# Fitting a nanobody to a DNA-packaging protein

An asparagine at the end of a helix, offering both its side chain and its backbone to a partner, marks this site on a DNA-packaging protein from Bacillota. Nearby lie a helix bearing aspartates and a loop with exposed isoleucines. The binder is a 117-residue nanobody.

Target sequence: MALIDDVKLALRISHTAIDSDIQDVIDACLMDLKSSGIVIPDEKKEEYALVKQAVKTYCKANLGLENTESEKYQRSYDLLKQHMSLIAEFRGDSVV

Starting nanobody: QVQLAESGGGLVQPGGSLRLSCSASGGTSDILYMGWYRQAPGKQRELVASILMGRFRKTNYADSVKGRFTISRDNVEKRVYLEMNNLKPEDTAVYYCNAADRRDEYWGQGTQVTVSS

Predicted structure:
Amino acid sequence: MALIDDVKLALRISHTAIDSDIQDVIDACLMDLKSSGIVIPDEKKEEYALVKQAVKTYCKANLGLENTESEKYQRSYDLLKQHMSLIAEFRGDSVV
Amino acid sequence: QVQLAESGGGLVQPGGSLRLSCSASGGTSDILYMGWYRQAPGKQRELVASILMGRFRKTNYADSVKGRFTISRDNVEKRVYLEMNNLKPEDTAVYYCNAADRRDEYWGQGTQVTVSS
């Protein structure tokens, strides 16, 4: 299942009218993770589940109407991102 | 059921300006996207401009209107505006407000914009 399909399921979106917009939000999330020093693992890896959770949470914060729920999702995303940065599989390996 | 109401169309000279407004009513708490399409006689309906209604602010514009038209939103009133500047005869069309929530798309009845000397 592609990331956009996971996001649409989580947000209960049942049409394709804004798929390109949703994909841009997904890409922004992935960019934010990468710019925060997180290396995106292969999607077959078990830790990729955290990437899926981060993307879904980011989209809930940013596609939905701005309210107290969107603020809670943004805080959850920020905490999840912090957690991911502490996991070895999400850190860039450096060869000394 | 979301209902869309357009206003602001009319007759204007080339180089003139118009501001279209669209308000959404009904079950509007789930609106994710609003925008404007237009259809000229004998042509297919085309996207003019659109905007995401959430925290991620993304706008889309047709190439033919970039730099001349600006879409904006009011999330409290569930309203979207299209500021149309430097209007040209080829902008003459019926302009339709469009919205999408999680399940469906919605369309207004349209407002006529005529650009003629």
């Amino acid at each position: 299942m592609a990331l956009i399909d996971d996001v649409k399921l989580a947000l209960r979106i049942s049409h394709t009218a804004i798929d390109s917009d949703i994909q841009d939000v997904i890409d922004a999330c992935l960019m934010d993770l990468k710019s925060s020093g997180i290396v995106i693992p292969d999607e077959k890896k078990e830790e990729y589940a955290l990437v899926k959770q981060a993307v879904k949470t980011y989209c809930k914060a940013n596609l939905g109407l701005e309210n107290t729920e969107s603020e809670k999702y943004q805080r959850s995303y920020d905490l999840l991102k912090q957690h991911m940065s502490l996991i070895a599989e999400f850190r860039g390996d450096s060869v000394v | 059921q979301v209902q869309l109401a357009e206003s602001g169309g009319g007759l204007v000279q080339p180089g003139g300006s118009l501001r279209l407004s669209c308000s959404a009513s009904g079950g509007t708490s789930d609106i994710l996207y609003m925008g404007w399409y237009r259809q000229a006689p004998g042509k297919q309906r085309e996207l003019v401009a659109s905007i995401l209604m959430g925290r991620f602010r993304k706008t889309n514009y047709a190439d033919s209107v970039k730099g001349r038209f600006t879409i904006s939103r009011d999330n409290v009133e569930k309203r979207v505006y299209l500021e149309m500047n430097n209007l040209k005869p080829e902008d003459t069309a019926v302009y339709y407000c469009n919205a999408a929530d999680r399940r469906d798309e919605y369309w207004g009845q349209g407002t006529q914009v005529t650009v003629s000397s």

Nothing here is measured: the structures and every effect on binding come from computational prediction. Residues are numbered sequentially along each chain, without an antibody numbering scheme. Each round mutates the template, meaning the best design so far, and is compared with it. Mutations are always in the binder, mostly in its binding loops, CDR1 to CDR3.

## Round 1: R55K/D101N/D104P

Q: Arg55 in CDR2 pairs backbones with the target's Asn62, hydrogen-bonds to the Ser70 backbone and rests against Glu66 and Gln74. In CDR3, Asp101's backbone bonds to the target's His15, which Asp104 only grazes. What happens when they become lysine, asparagine and proline, respectively?

A: Predicted binding is greatly reduced, and the nanobody can no longer be placed reliably. The blame cannot be divided among the three mutations.

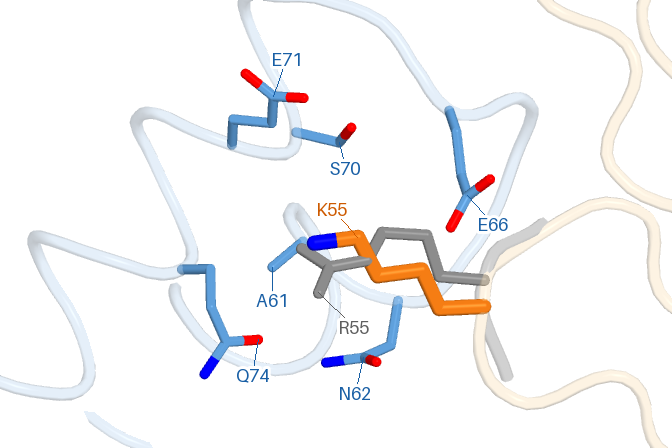
R55K near the target's Asn62, Glu66, Ser70 and Gln74, with the old side chain in gray, the new one in orange and target residues in blue. These views use one predicted model apiece and draw its polar contacts as dashes; a bond that most other predictions lack is treated as absent in the text.

## Round 2: L52K

Q: Leu52 in CDR2 lies against the target's Asp21 and Leu63. How does lysine fare there?

A: It ranks far worse, and the binding position becomes uncertain. Although Asp21 offers an opposite charge, this spot may be too enclosed for lysine's water-loving tip.

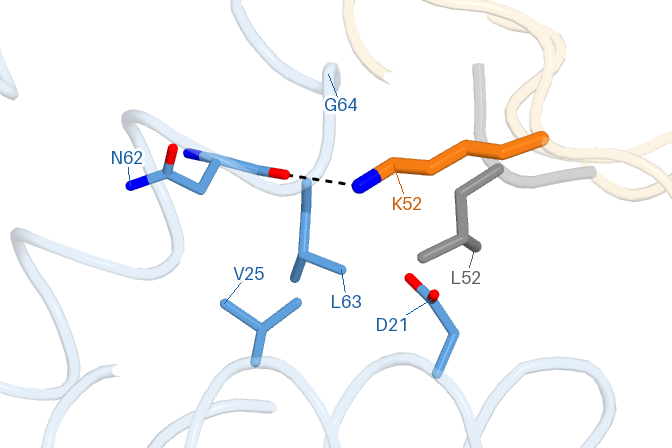
L52K beside the target's Asp21, Val25 and Leu63.

## Round 3: K58I

Q: Lys58 in CDR2 forms salt bridges with the target's Asp21 and Asp24. What does isoleucine do in its place?

A: It is predicted to weaken binding, and no dependable arrangement emerges. A hydrocarbon side chain cannot pair with carboxylates, which probably explains the loss.

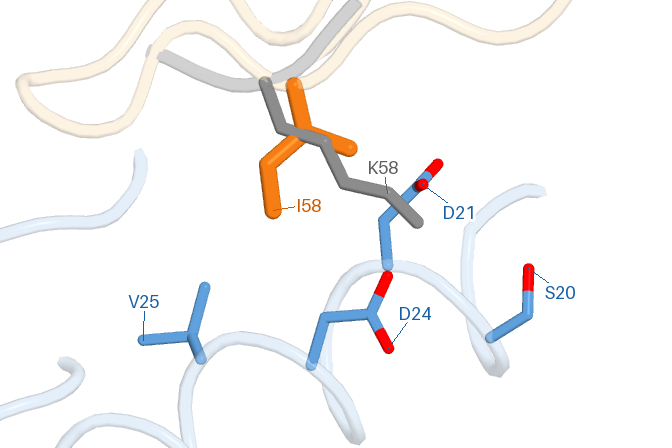
K58I facing the target's Asp21 and Asp24.

## Round 4: G54T

Q: Gly54 in CDR2 just brushes the target's Asn62, Leu63 and Gly64. What follows from putting threonine here?

A: Predicted binding is improved, and G54T enters the template. Thr54 hydrogen-bonds to the Asn62 backbone and nestles against Leu63. Its neighbor Arg55 gains hydrogen bonds to Asn62, Gln74 and the Gly64 backbone, while the binder's Leu52 and Lys78 lose touch with Leu63 and Leu65, respectively. Threonine seems to fill a gap and settle the loop.

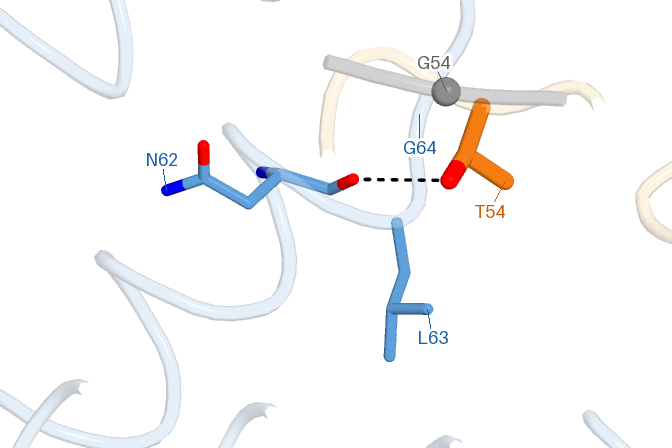
G54T alongside the target's Asn62, Leu63 and Gly64.

## Round 5: R102P

Q: Arg102 in CDR3 leans on the target's Ile13, pairs backbones with Ser14 and hydrogen-bonds to the Leu11 backbone. How does proline compare?

A: It ranks worse. Pro102 keeps the Ile13 and Ser14 contacts but loses Leu11, and Arg55 drops a hydrogen bond to Asn62. In this version of CDR3, proline apparently offers too little to make up for those losses.

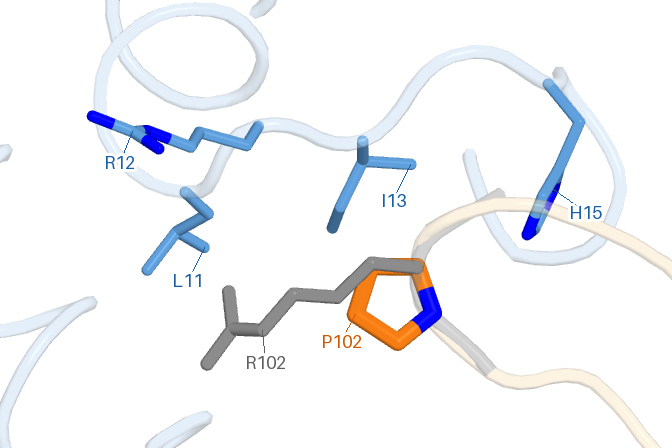
R102P near the target's Leu11, Ile13 and His15.

## Round 6: K58H

Q: Lys58 still bridges the target's Asp21 and Asp24. What is the effect of histidine?

A: The mutant is expected to be a weaker binder. His58 touches both aspartates and hydrogen-bonds to Asp24, but the salt bridges disappear. Histidine is mostly uncharged at neutral pH, so this result and K58I both suggest a need for positive charge.

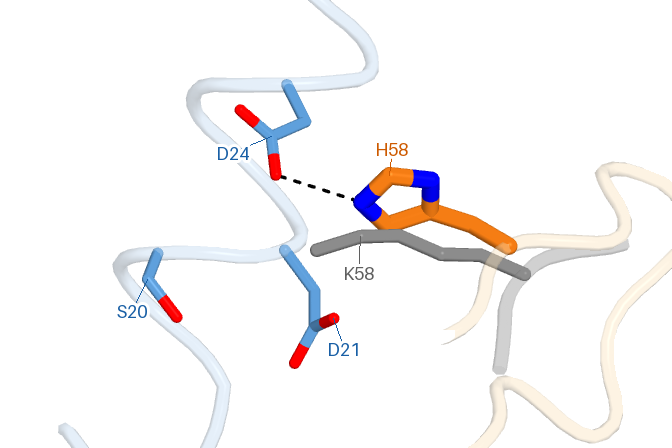
K58H opposite the target's Asp21 and Asp24.

## Round 7: T54S

Q: Thr54 bonds to the target's Asn62 backbone and touches Leu63. What changes with serine, which lacks its methyl group?

A: Predicted binding falls sharply. Ser54 makes the same contacts, yet Arg55 loses the bonds to Asn62, Gly64 and Gln74 that arrived with threonine. Since glycine also lacks them, threonine's branched shape may be what holds the loop in position.

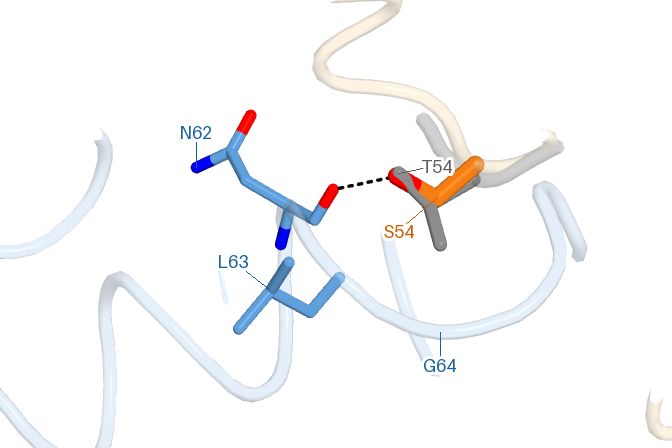
T54S next to the target's Asn62, Leu63 and Gly64.

## Round 8: F56S

Q: Phe56 in CDR2 covers the target's Val25, Ala28 and Asn62, and pairs backbones with Asn62. How does serine perform?

A: It is predicted to weaken binding. Ser56 stays with Asn62 but reaches neither Val25 nor Ala28. Elsewhere, Arg55 loses a bond to Asn62, and the binder's Arg103 backbone gains one to the target's Ser14. Uncovering the hydrophobic patch is the likely cost.

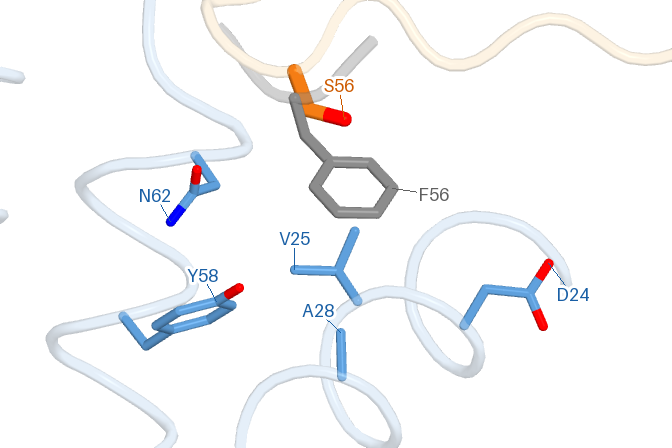
F56S by the target's Val25, Ala28 and Asn62.

## Round 9: F56M

Q: What if Phe56, lying across the target's Val25, Ala28 and Asn62, becomes methionine?

A: Predicted binding is essentially unchanged, and the template keeps phenylalanine. Met56 retains Val25 and Asn62, though not Ala28. The binder's Leu32 slips off the target's Ile18, and Arg55 loses a bond to Asn62. Taken with serine, this suggests that hydrophobic bulk matters more than an aromatic ring.

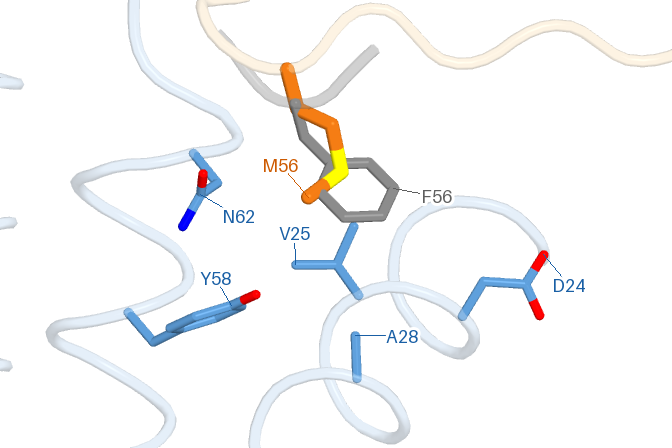
F56M by the target's Val25, Ala28 and Asn62.

## Round 10: R55D

Q: Arg55 now pairs backbones with the target's Asn62 and Gly64, hydrogen-bonds to Asn62 and Gln74, and lies along Glu66. What does aspartate do here?

A: The design ranks far worse. Asp55 loses all those contacts and merely skims Asn67, a loss that new contact between the binder's Leu32 and the target's Leu65 does not offset. Aspartate is probably too short, and Glu66 may repel it.

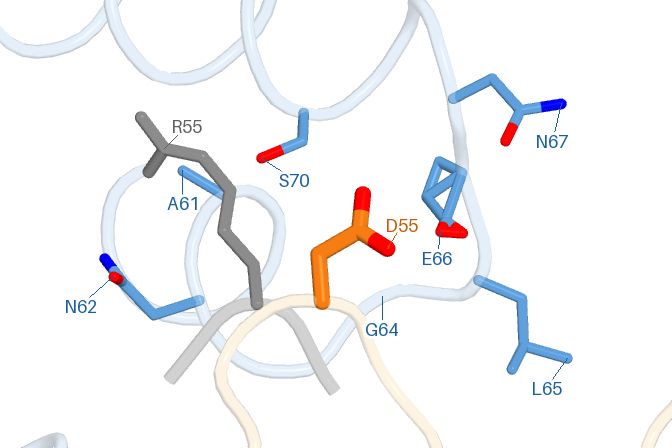
R55D near the target's Asn62, Gly64, Glu66 and Asn67.

## Round 11: Y33R

Q: Tyr33 in CDR1 rests on the target's Ile18. What comes of substituting arginine?

A: The mutation is predicted to strengthen binding and is carried forward. Arg33 keeps Ile18, hydrogen-bonds to the Ala17 backbone and forms a salt bridge with Asp21, although Lys58 gives up its own bridge to that aspartate. Arginine's greasy stem and charged tip seem well matched to an isoleucine beside an acid.

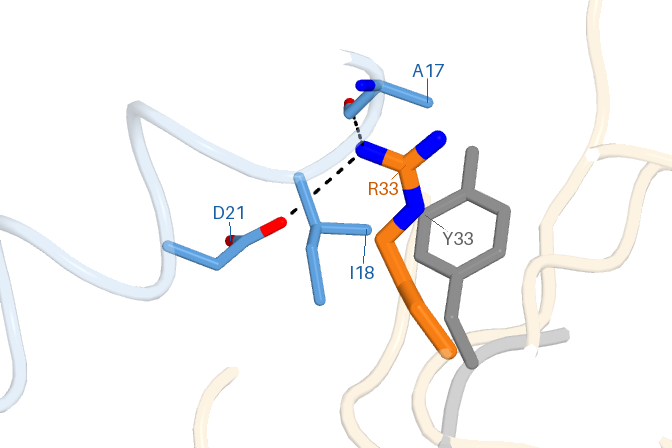
Y33R beside the target's Ala17, Ile18 and Asp21.

## Round 12: A100V/R102P/D104G

Q: In CDR3, Ala100 lightly touches the target's His15 and Ile18, Arg102 engages Leu11, Ile13 and Ser14, and Asp104 grazes His15. How do valine, proline and glycine, in that order, fare together?

A: Predicted binding is improved, and all three join the template. Val100 sits against Ile18. Pro102 gives up Leu11 but keeps Ile13 and adds backbone hydrogen bonding to Ser14. The Gly104 backbone bonds to His15, and Lys58 regains its bridge to Asp21.

No single mutation can take the credit. R102P alone ranked worse on an earlier template, so its value may depend on the surrounding residues.

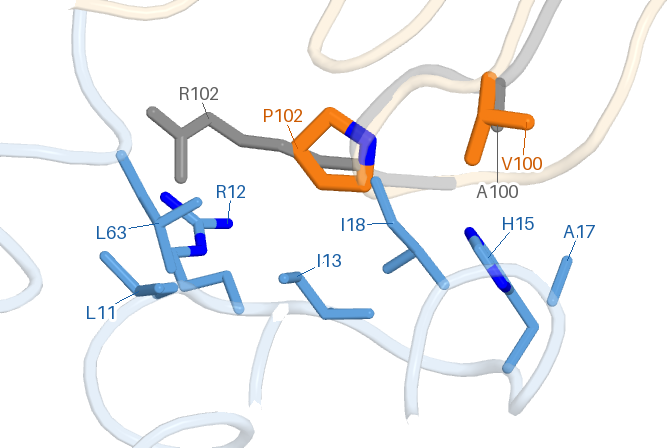
R102P and A100V near the target's Ile13, His15 and Ile18.

## Round 13: R55Q

Q: Arg55 contacts the target's Asn62, Gly64, Glu66 and Gln74. How does glutamine, polar but neutral, compare?

A: Predicted binding is reduced. Gln55 keeps only its contact and backbone pairing with Asn62. As with aspartate, it probably lacks the reach and positive charge to span this surface.

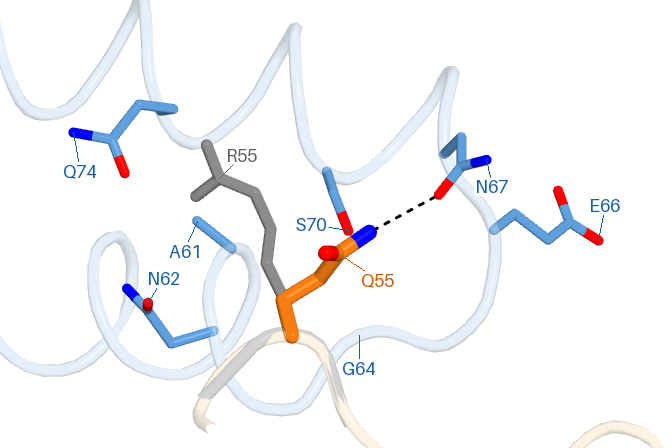
R55Q near the target's Asn62, Gly64, Glu66 and Gln74.

## Round 14: R33Y

Q: Arg33 engages the target's Ala17, Ile18 and Asp21. What happens if tyrosine returns, now that CDR3 has changed?

A: A much weaker binder is expected. Tyr33 touches Ile18 and Asp21 without the salt bridge or the Ala17 bond. Val100 picks up contact with Ala17, but Gly104 loses its bond to His15, and Arg55 loses one to Asn62. Arg33 may therefore help seat the other loops too.

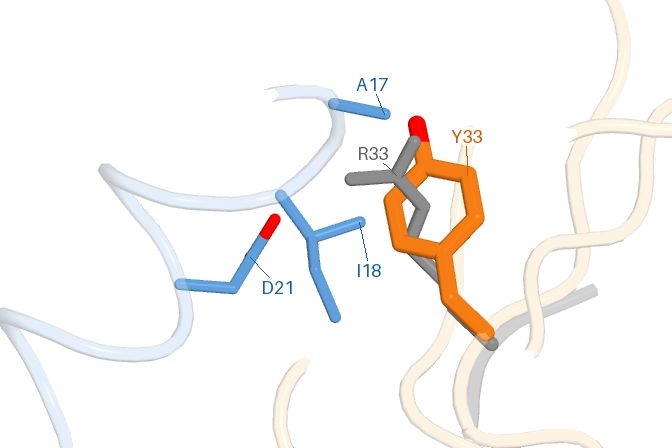
R33Y beside the target's Ala17, Ile18 and Asp21.

## Round 15: P102M

Q: Pro102 lies against the target's Ile13 and bonds to Ser14 through its backbone. How does methionine rank?

A: It ranks worse. Met102 keeps backbone pairing with Ser14 and gains a backbone bond to His15, but leaves Ile13. Both arginine and proline touch that isoleucine, so losing it is a plausible cause.

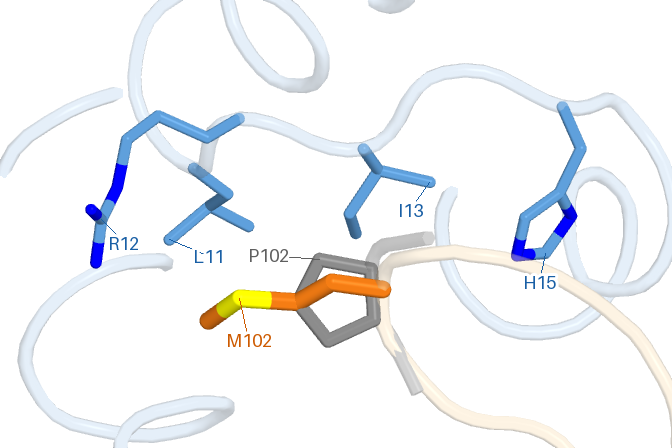
P102M near the target's Ile13 and His15.

## Round 16: S29F

Q: Ser29 in CDR1 scarcely reaches the target's Leu65. What difference does phenylalanine make?

A: Predicted binding stays about level, and serine remains. Phe29 does settle against Leu65, while Arg55 trades side-chain bonds to Asn62 and Gln74 for one to the Ser70 backbone. The changes may cancel, or Leu65 may simply offer little.

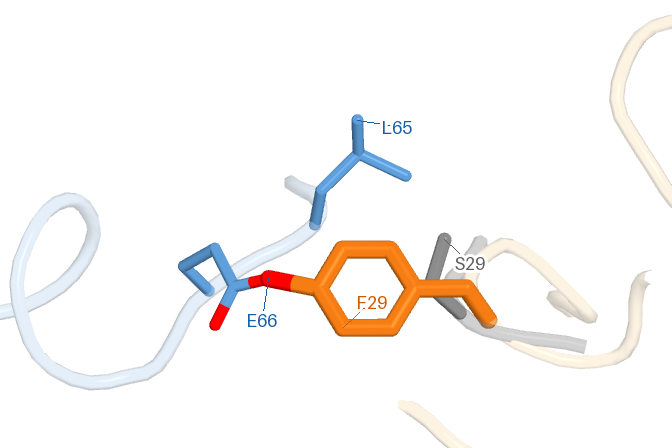
S29F next to the target's Leu65 and Glu66.

## Round 17: R33N

Q: Arg33 bonds to the target's Ala17 backbone, touches Ile18 and bridges to Asp21. What does asparagine do there?

A: It is predicted to weaken binding. Asn33 keeps Ile18 and hydrogen-bonds to Asp21, but loses the salt bridge and the Ala17 bond. As with tyrosine, Val100 gains Ala17 while Gly104 loses its His15 bond. A neutral side chain seems unable to do arginine's whole job.

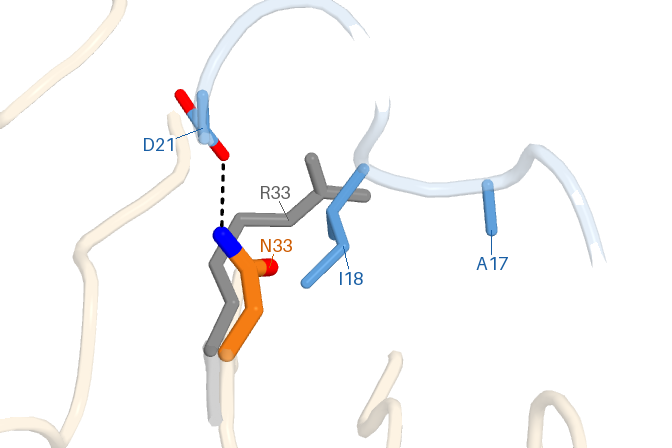
R33N beside the target's Ala17, Ile18 and Asp21.

## The resulting design

The best design comes from round 12 and carries Y33R/G54T/A100V/R102P/D104G. It ranks far better than the starting nanobody, and its interface is predicted with confidence.

Final nanobody: QVQLAESGGGLVQPGGSLRLSCSASGGTSDILRMGWYRQAPGKQRELVASILMTRFRKTNYADSVKGRFTISRDNVEKRVYLEMNNLKPEDTAVYYCNAVDPRGEYWGQGTQVTVSS

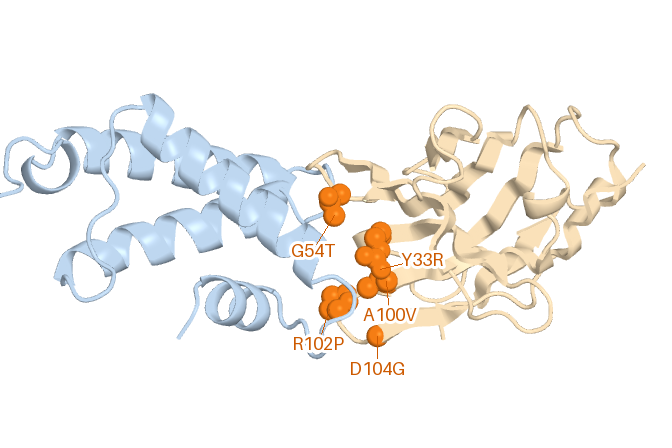
The whole final complex, with the target in pale blue, the binder in pale orange and side chains that differ from the start as orange spheres.

## What this target wants

Around the target's Asn62, the predictions favor a CDR2 that bonds to exposed backbone. That means branched threonine at binder position 54, long, positive arginine at 55, and a large hydrophobic residue at 56, either phenylalanine or methionine, to cover Val25.

At the target's Asp21 and Asp24, they favor positive charge from the binder's Arg33 and Lys58. Along the stretch from Ile13 to Ile18, they favor Val100, Pro102 and Gly104 as a set, combining hydrophobic contact with backbone hydrogen bonds. The binder's Leu32 also touches both isoleucines, Asn60 bonds to Asp21 and Arg57 bridges to Glu66, though their contributions are untested.

The predictions argue against neutral replacements at 33 and 58, shorter neutral or acidic side chains at 55, serine at 54 or 56, and lysine in place of Leu52, despite the nearby acid. Proline at 102 is disfavored when introduced alone, and extra bulk at 29 brings no expected gain.